# Lab notebook: a nanobody on the W68 face of thioredoxin 2

The target was thioredoxin 2 from Pseudomonadota, a small redox protein whose active site carries the WCGPC motif. The binder was a nanobody, a single antibody domain that reaches its target through three loops, CDR1, CDR2 and CDR3. Every structure and every outcome below was computed; no measured affinity supports them, so they should be read as predictions.

Target sequence: MDTLRQIVCTGCGVANRIAAGKDTTAARCGQCHTLLVTGAPVDVDDTAFANHLKHTKGPVLVDVWAPWCGPCRTMAPHFAQAARDFAGQAVFLKLDADRNGAPARLGVRGIPALILFNDGNEIARQAGVMTSAAVGAWIRSSLPSATSRTQP

Starting nanobody sequence: QVQLQESGGGLVQAGGSLRLSCAASGSDVDDAALGWYRQAPGKEREFVATIGRERFRDYADSVKGRFTISRDNAKNTVYLQMNSLKPEDTAVYYCAVLQGYDFDDVSSVDYWGQGTQVTVSS

Predicted starting complex, target first:
Amino acid sequence: MDTLRQIVCTGCGVANRIAAGKDTTAARCGQCHTLLVTGAPVDVDDTAFANHLKHTKGPVLVDVWAPWCGPCRTMAPHFAQAARDFAGQAVFLKLDADRNGAPARLGVRGIPALILFNDGNEIARQAGVMTSAAVGAWIRSSLPSATSRTQP
Amino acid sequence: QVQLQESGGGLVQAGGSLRLSCAASGSDVDDAALGWYRQAPGKEREFVATIGRERFRDYADSVKGRFTISRDNAKNTVYLQMNSLKPEDTAVYYCAVLQGYDFDDVSSVDYWGQGTQVTVSS
């Protein structure tokens, strides 16, 4: 998978472009100077979620969850491990369905639900608990392969 | 231990309205999602509506726009306002405590109420 080239700072919300060949995992926000890549899921509300979708160039994976959801708590450590494994390659967001409206607008009928966006467009979704290995395999199988690079 | 007590069922003419209530008690209920299911004669139990603690709400397609679920967290009571009732809404309505895995799958329900009958005459 390619590294991200435009991502939203989790500290201040500003979009940052990262030059080709630069180590994305070492990049800092041009405005607030925090690291752009933490290797951890980011808790977002409706506004931050929309901002990530609008400005991230590349994969964004969202875990739609709620505090009362037992299976969601089982999912959380697997989602966190996948976020570490894909650090700099995909953005991992957590969106609380009980505090936000976007899950209903997305038509989420059960949780946990994982939804994969690429360049702001939904490309896949999966319901239910997944291991970190399954999440990783699912991301790779859902994204355009390296062979799609022959026709950029 | 969870107890669910439904009320508000009855007989109503088509086009009419009813409001169902379900008082929930038990420590697991304070943070739980709650919901309504129904079972018509000769049919399987089906999802009607669910509500989280704050904003989360979901409805079966057949009831969207006609039914409204609401919750009073101080009383741990969930309500189902049923407007524009049709004969096909006739069923036993069950209050439920939900895990939220797959609302259409009744195996995801942790606790059931005893049910309250709703009959819609034509």

Residues are numbered sequentially along each chain as shown, not by an antibody scheme.

## How the starting nanobody sits

The modelled nanobody covered the target's W68, C69, G70 and P71, together with two neighboring stretches, A97 to G101 and R109 to I111. In CDR1, the binder's A33 lay against the target's W68. CDR2 supplied much of the interface: the backbones of R53, E54, R55 and F56 all hydrogen-bonded to the target's D98, while the side chains of E54, R55 and D58 formed salt bridges with R99, D46 and R109. F56 also covered W68, A97 and D98. In CDR3, Y101 rested against P71 and G128, F103 against R109 and G110, and D104 paired its negative charge with R109. This design was the first template.

## CDR2 over W68 and D98

Round 1 tested F56L in CDR2. The binder's F56 touched the target's W68, A97 and D98 through its side chain and hydrogen-bonded to D98 through its backbone. The substitution was predicted to leave the binder's hold on the target, versus the template, about as it was. L56 kept the same contacts, probably because leucine, like phenylalanine, offers an apolar surface. The starting design remained the template.

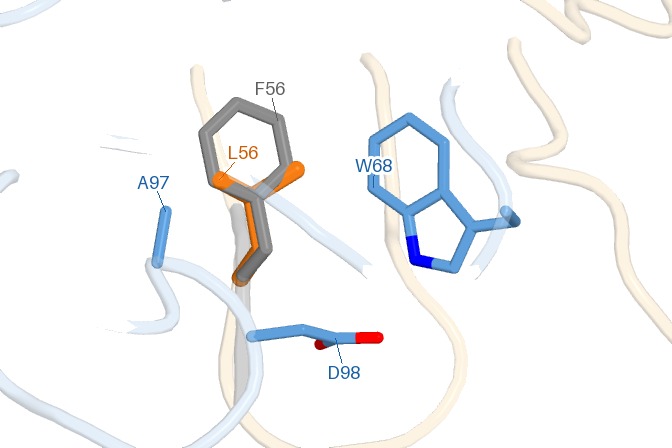
Close-up of F56L, with the old side chain in gray, the new one in orange and the target's W68, A97 and D98 in blue. The close-ups each come from a single predicted structure, whose polar contacts are dashed; a bond that most other predictions lack is treated as absent in the text.

Round 2 tested E54I, also in CDR2. The binder's E54 lay against the target's D98, hydrogen-bonded to it through the backbone, and formed a salt bridge with R99. The predicted effect of E54I on binding was neutral. I54 kept the backbone bond and touched both D98 and R99, but the salt bridge was gone. Apolar contact with R99 may have made up for the lost charge pair. The template did not change.

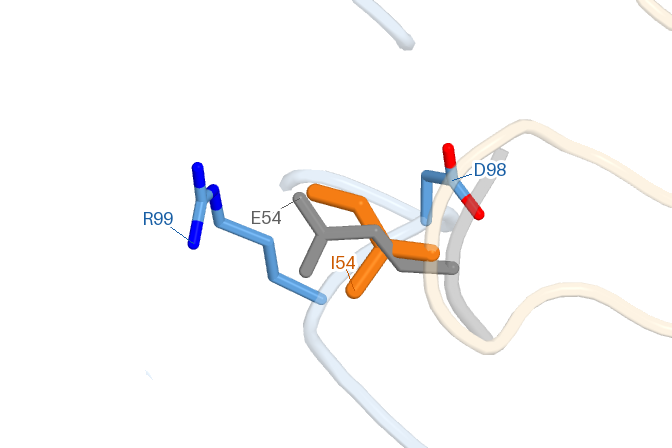
Close-up of E54I beside the target's D98 and R99.

Round 3 tested G52I, at the CDR2 position just before R53. Glycine has no side chain, and the binder's G52 only skirted the target's W68 and D98. For the G52I variant, predicted binding probably deteriorated, and by a large margin. The model could not place the complex reliably, so no new contacts can be read from it. The likeliest reason is size: a branched side chain had to fit where there had been none. The starting design stayed as the template.

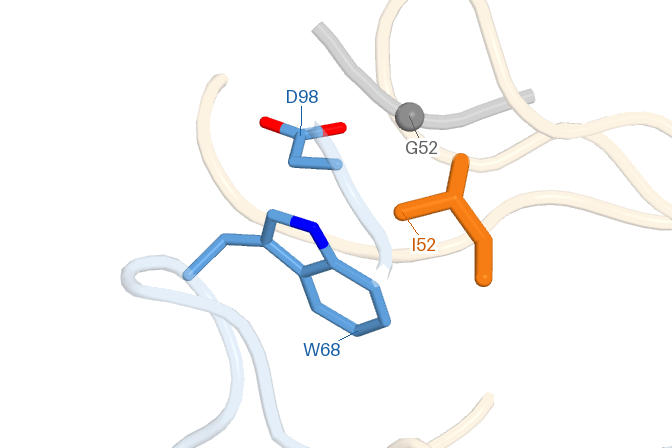
Close-up of G52I near the target's W68 and D98.

## CDR1 beside W68

Round 4 tested A33Y in CDR1. The binder's A33 was a small apolar residue resting against the target's W68. The substitution was predicted to leave the binder's hold on the target, versus the template, much looser. Again there was no dependable placement from which to read contacts. Tyrosine is far larger than alanine, and crowding near W68 is a reasonable inference. The template was kept.

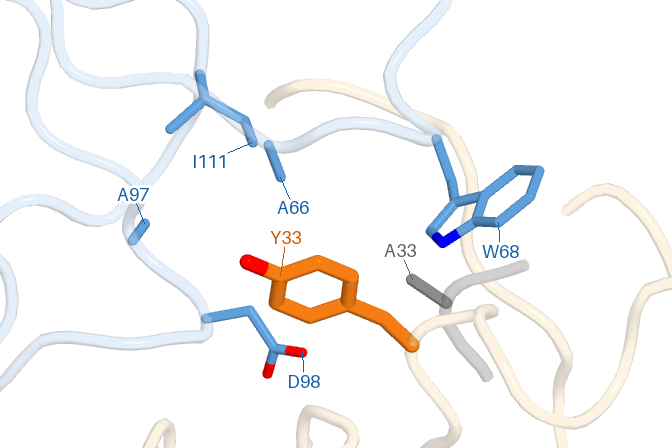
Close-up of A33Y, with the target's A66, W68, A97, D98 and I111 drawn.

## CDR2 and CDR3 around the active-site stretch

Round 5 combined F56L in CDR2 with Q99N in CDR3. The binder's F56 made the contacts described in round 1, and Q99 sat near the target's W68, C69, G70 and P71 without engaging any of them closely. The predicted effect of the pair on binding was positive. L56 rested against A97 and D98 and kept its backbone bond to D98, while the shorter N99 settled against P71. F56L alone had been about neutral, which points toward N99 or the combination, though Q99N was never tested by itself. The double variant became the new template.

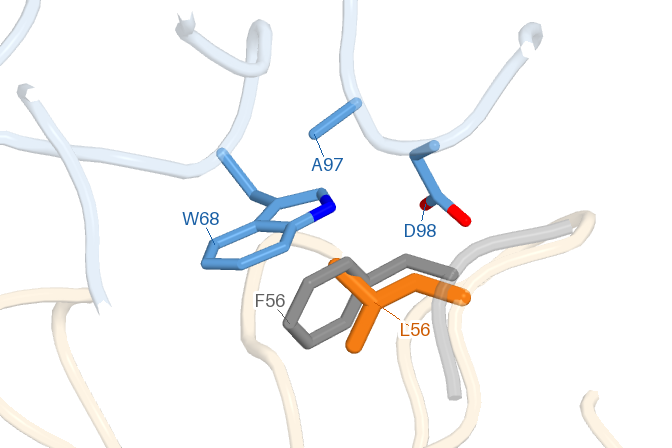
Close-up of F56L, one of this round's substitutions, beside the target's W68, A97 and D98.

Round 6 tested R55F and L56F, neighbors in CDR2. The binder's R55 formed a salt bridge with the target's D46, shared backbone hydrogen bonds with D98, bonded through its side chain to the backbone of R99, and lay against R99 and N100. L56 covered A97 and D98 and held D98 through its backbone. For this double variant, predicted binding probably deteriorated severely. The backbone bonds to D98 survived, F55 touched D98 and R99, and F56 touched W68 and D98, but the binder's E54 lost its contact and salt bridge with R99. Two bulky rings side by side may have crowded this stretch, although the contacts do not show which one mattered more. The round 5 design remained the template.

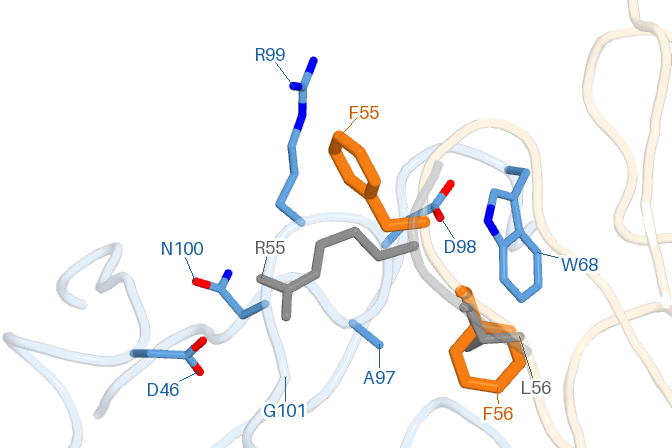
Close-up of R55F and L56F, with the target's D46, W68, A97, D98, R99, N100 and G101 drawn.

Round 7 joined A33L in CDR1 to R55S in CDR2. The binder's A33 rested against the target's W68, and R55 made the same contacts as in round 6. The pair was predicted to leave the binder's hold on the target, versus the template, looser. L33 still touched W68. S55 kept the backbone bonds to D98 and its side chain bonded to the backbones of D98 and N100, but it no longer lay against R99 and N100. Elsewhere, E54 lost its salt bridge with R99, and F103 its contact with G110. Serine's small side chain probably covered too little surface, but the share due to A33L is unknown. The template stayed in place.

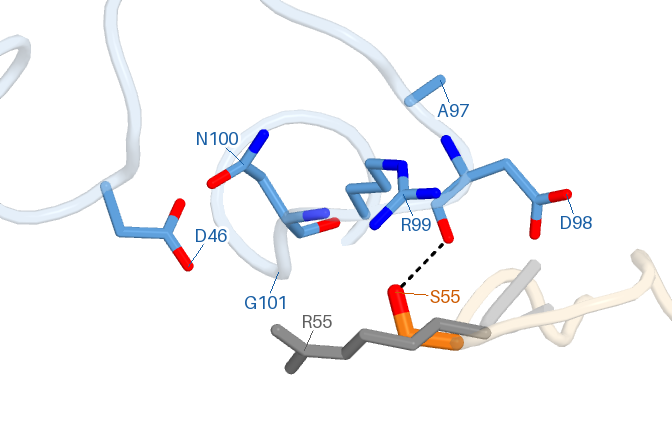
Close-up of R55S, one of this round's substitutions, with the target's D46, A97, D98, R99, N100 and G101 drawn.

Round 8 tested R53H in CDR2. The binder's R53 met the target's D98 through a backbone hydrogen bond, with no notable side-chain contact. The predicted effect of R53H on binding was neutral. H53 made the same backbone bond. Since the side chain had been contributing little visible contact, exchanging it would be expected to matter little. The template was unchanged.

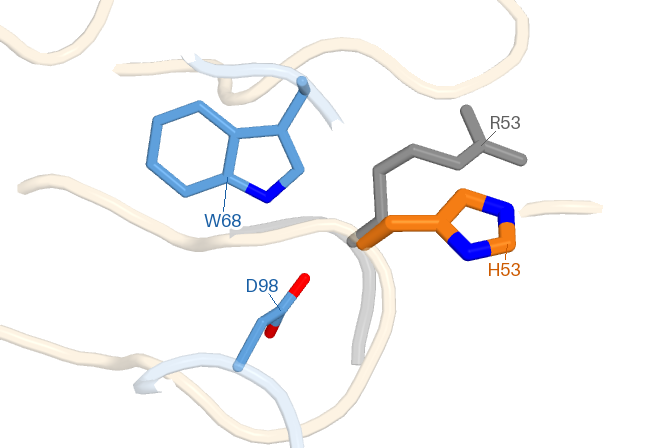
Close-up of R53H near the target's W68 and D98.

## CDR3 around R109 and I111

Round 9 tested D104R in CDR3. The binder's D104 formed a salt bridge with the target's R109, and the substitution reversed its charge. For the D104R variant, predicted binding probably persisted unchanged. R104 lay against R109 despite the like charges. The binder's D58 lost its contact and salt bridge with R109, and G100 lost a backbone bond with I111. In exchange, N99 gained a backbone bond with G70, and F103 reached W68 and I111. These gains may have offset the charge penalty. The template was not replaced.

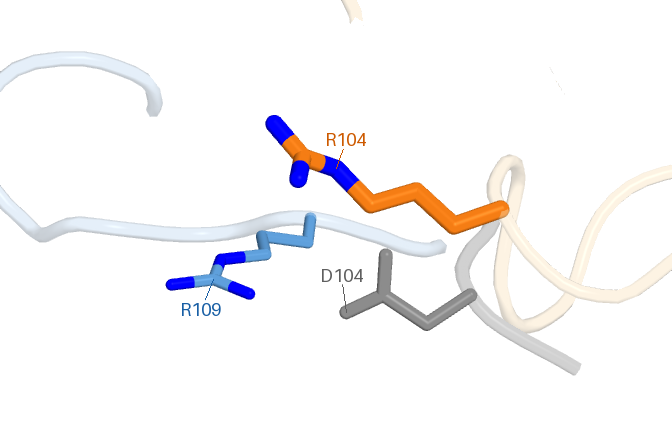
Close-up of D104R beside the target's R109.

Round 10 tested Y101G in CDR3. In the current template, the binder's Y101 held the target's I111 through paired backbone bonding, and its ring made no notable contact. The substitution was predicted to leave the binder's hold on the target, versus the template, tighter. G101 kept the backbone link to I111. N99 gained a backbone bond with G70, while G100 lost its own with I111. Removing a large side chain that was doing little may have let the loop settle more closely. Y101G was carried forward into the new template.

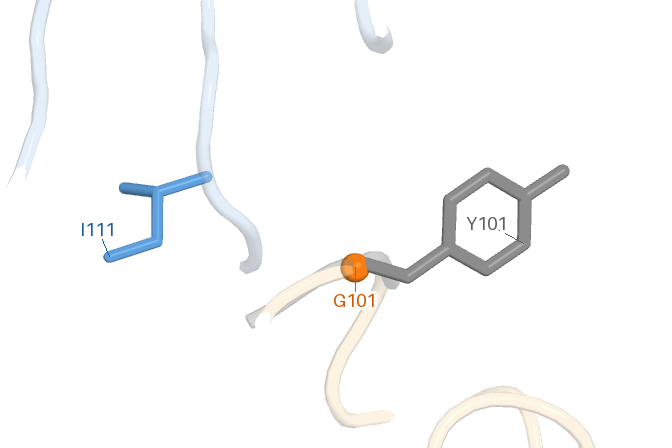
Close-up of Y101G beside the target's I111.

Round 11 tested F103Y in CDR3. The binder's F103 lay against the target's R109 and G110 and bonded with R109 backbone to backbone. The predicted effect of F103Y on binding was neutral. Y103 reproduced all of these contacts, and its added hydroxyl found no new partner. The ring, common to both residues, probably does most of this side chain's work. The template stayed the same.

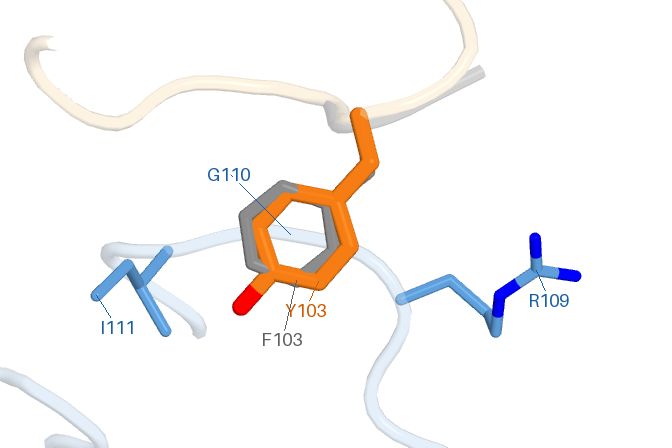
Close-up of F103Y, with the target's R109, G110 and I111 drawn.

Round 12 paired D31N in CDR1 with G101Y in CDR3. The binder's D31 came only marginally near the target's W68, and G101 held I111 through its backbone. For this double variant, predicted binding probably deteriorated. N31 stayed as marginal as D31. Y101 kept the bond to I111 and touched G128, and G100 regained its backbone bond with I111, but N99 lost both its backbone and side-chain bonds to G70. This agrees with round 10, where removing the same tyrosine helped, although D31N prevents a clean comparison. The round 10 design remained the template.

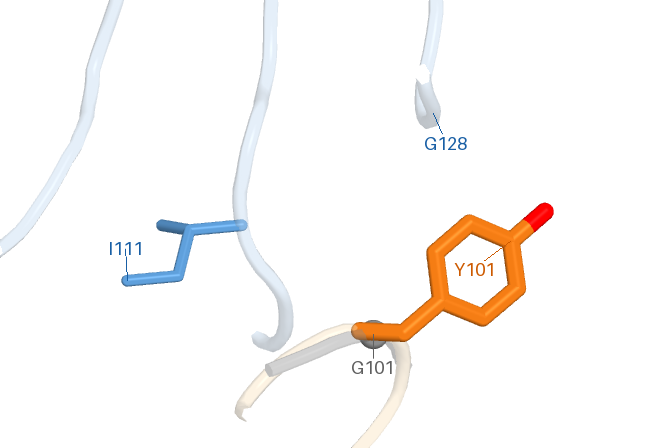
Close-up of G101Y, one of this round's substitutions, beside the target's I111 and G128.

## CDR2 on the updated template

Round 13 tested G52I on the template that now carried L56, N99 and G101. The binder's G52 still only skirted the target's W68 and D98. The substitution was predicted to leave the binder's hold on the target, versus the template, much looser. As in round 3, the modelled arrangement was too uncertain to interpret. The same inference about bulk applies, since the changes made elsewhere had not created tolerance here. The template was retained.

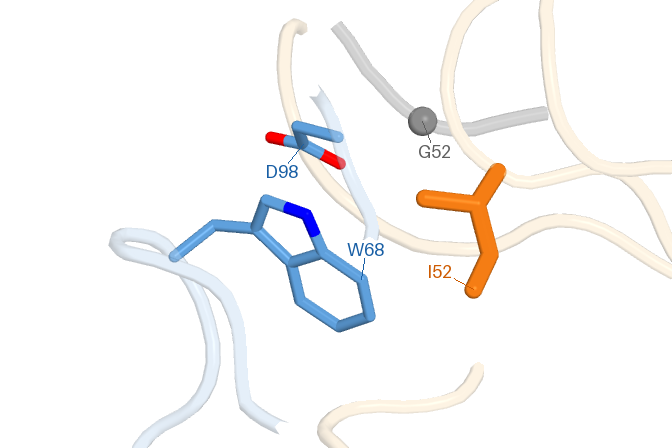
Close-up of G52I on the updated template, near the target's W68 and D98.

Round 14 tested L56N in CDR2. The binder's L56 now covered the target's W68, A97 and D98 and kept its backbone bond to D98. The predicted effect of L56N on binding was strongly negative. No trustworthy arrangement emerged, so the fate of those contacts is unknown. Asparagine's polar amide is probably a poor substitute for an apolar side chain beside W68 and A97. L56 stayed in the template.

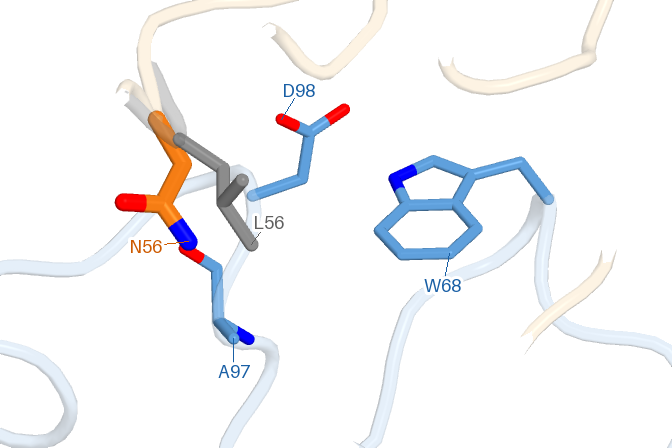
Close-up of L56N beside the target's W68, A97 and D98.

## CDR3 along G70 and P71

Round 15 tested N99E and G100V, neighbors in CDR3. The binder's N99 bonded to the backbone of the target's G70 through both its own backbone and its side chain, while G100 passed close to W68, C69 and I111. For this double variant, predicted binding probably deteriorated sharply. E99 touched P71 but lost both bonds to G70. V100 did gain contact with W68, C69 and I111, yet the binder's Y59 lost its backbone bond to R109. The lost hydrogen bonds probably outweighed the added apolar contact, but the two substitutions cannot be separated. The template was kept.

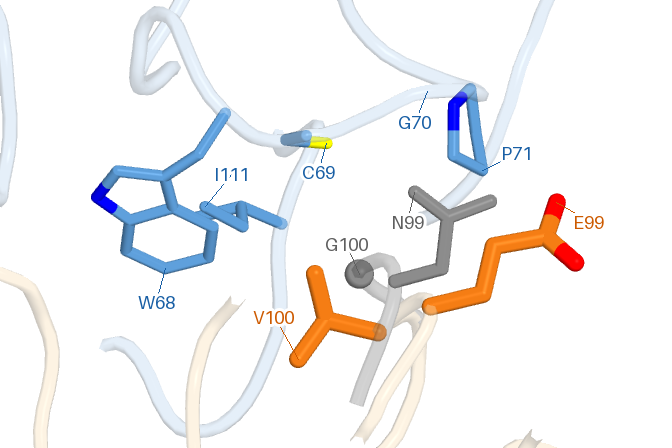
Close-up of N99E and G100V, with the target's W68, C69, G70, P71 and I111 drawn.

## CDR2 and CDR3 facing R99 and R109

Round 16 tested R55I in CDR2. The binder's R55 still formed its salt bridge with the target's D46, bonded with D98 through its backbone and with the backbone of R99 through its side chain, and lay against R99 and N100. The substitution was predicted to leave the binder's hold on the target, versus the template, tighter. I55 gave up the salt bridge and the side-chain bond but kept the backbone bonds, and it lay against D98, R99 and N100. R53 gained contact with W68, while E54 lost its salt bridge with R99 and D58 its side-chain packing against R109. Compact apolar coverage may have been worth more here than the charged contacts. R55I entered the template.

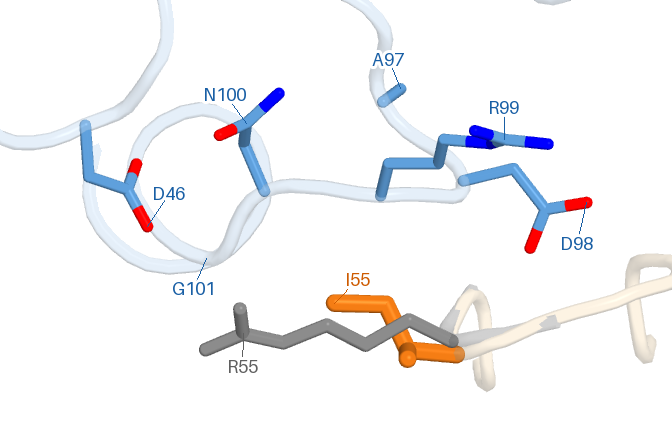
Close-up of R55I, with the target's D46, A97, D98, R99, N100 and G101 drawn.

Round 17 combined A32S in CDR1 with D104T in CDR3. The binder's A32 was only marginally near the target's W68, and D104, which no longer formed its earlier salt bridge, was only marginally near R109. The predicted effect of the pair on binding was positive. S32 stayed marginal, while T104 lay against R109 and F103 gained contact with I111. N99 lost its side-chain bond to G70. The new contacts lie on the CDR3 side, which makes D104T the more visible contributor, but neither substitution was tested alone. Both were carried forward.

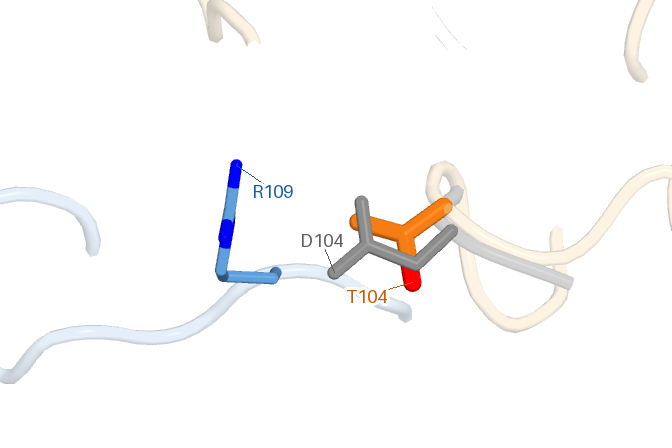
Close-up of D104T, one of this round's substitutions, beside the target's R109.

Round 18 tested I55V and Y59P in CDR2. The binder's I55 held the target's D98 through its backbone and lay against D98, R99 and N100, and Y59 made a backbone bond to R109. For this double variant, predicted binding probably deteriorated. V55 and P59 kept all of those contacts, and the binder's D61 even gained a salt bridge with R109, while R53 lost its contact with W68. The contacts do not clearly explain the size or source of the loss. The round 17 design remained the template.

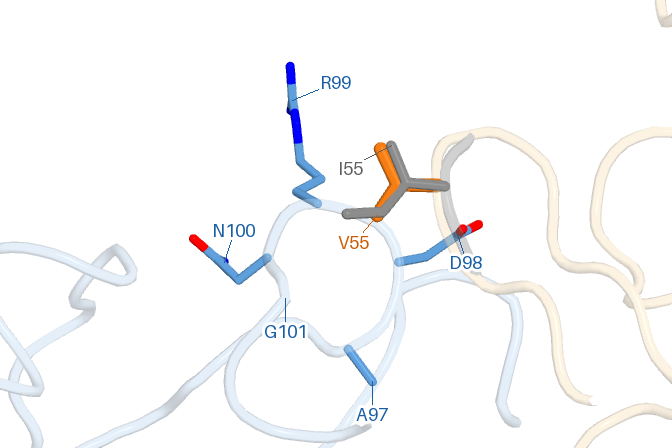
Close-up of I55V, one of this round's substitutions, with the target's A97, D98, R99, N100 and G101 drawn.

## The design that stood at the end

The overall best was the round 17 design, which differs from the start by A32S, R55I, F56L, Q99N, Y101G and D104T. Its predicted binding was far better than that of the starting nanobody, and its modelled interface was confident.

Final nanobody sequence: QVQLQESGGGLVQAGGSLRLSCAASGSDVDDSALGWYRQAPGKEREFVATIGREILRDYADSVKGRFTISRDNAKNTVYLQMNSLKPEDTAVYYCAVLNGGDFTDVSSVDYWGQGTQVTVSS

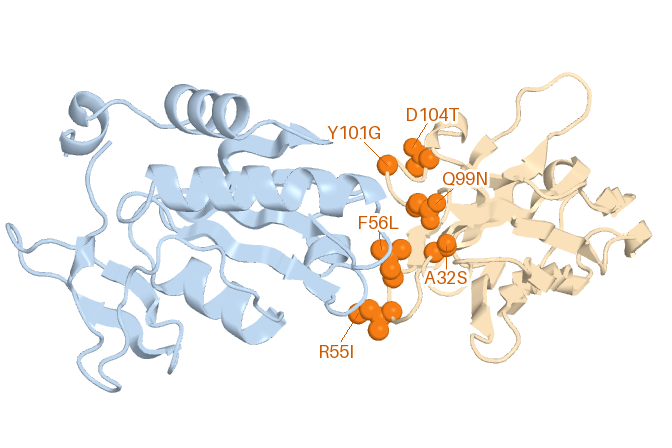
The whole final complex, with the target in pale blue, the binder in pale orange and the side chains that differ from the start as orange spheres.

## What this target wants from a binder

The predictions favor a CDR2 that runs its backbone along the target's D98 and covers the surrounding surface with compact apolar side chains. Position 55 did best as isoleucine, which lay against D98, R99 and N100; the phenylalanine, serine and valine versions all fared worse, though each was tested alongside another change. Position 56 wants an apolar residue: leucine and phenylalanine were equivalent in the starting design, while asparagine was strongly disfavored. Position 52 should stay glycine rather than take on isoleucine's bulk, which failed on two templates.

Near W68, the predictions favor a small residue at position 33. Tyrosine there was strongly disfavored, and leucine appeared only in a losing pair. Positions 53 and 54 were more forgiving, since their backbone bonds to D98 survived the changes tried.

In CDR3, asparagine at 99 is favored for its reach toward G70 and P71, with glycine at 101 to keep the backbone bond to I111 without an idle ring. Position 103 wants an aromatic side chain against R109 and G110, and either phenylalanine or tyrosine served. At 104, a salt bridge with R109 was not essential: arginine was neutral, and threonine belonged to a winning pair. The main things to avoid are bulk at 52 and 33, polarity at 56, and trading the CDR3 bonds to G70 for extra side-chain contact.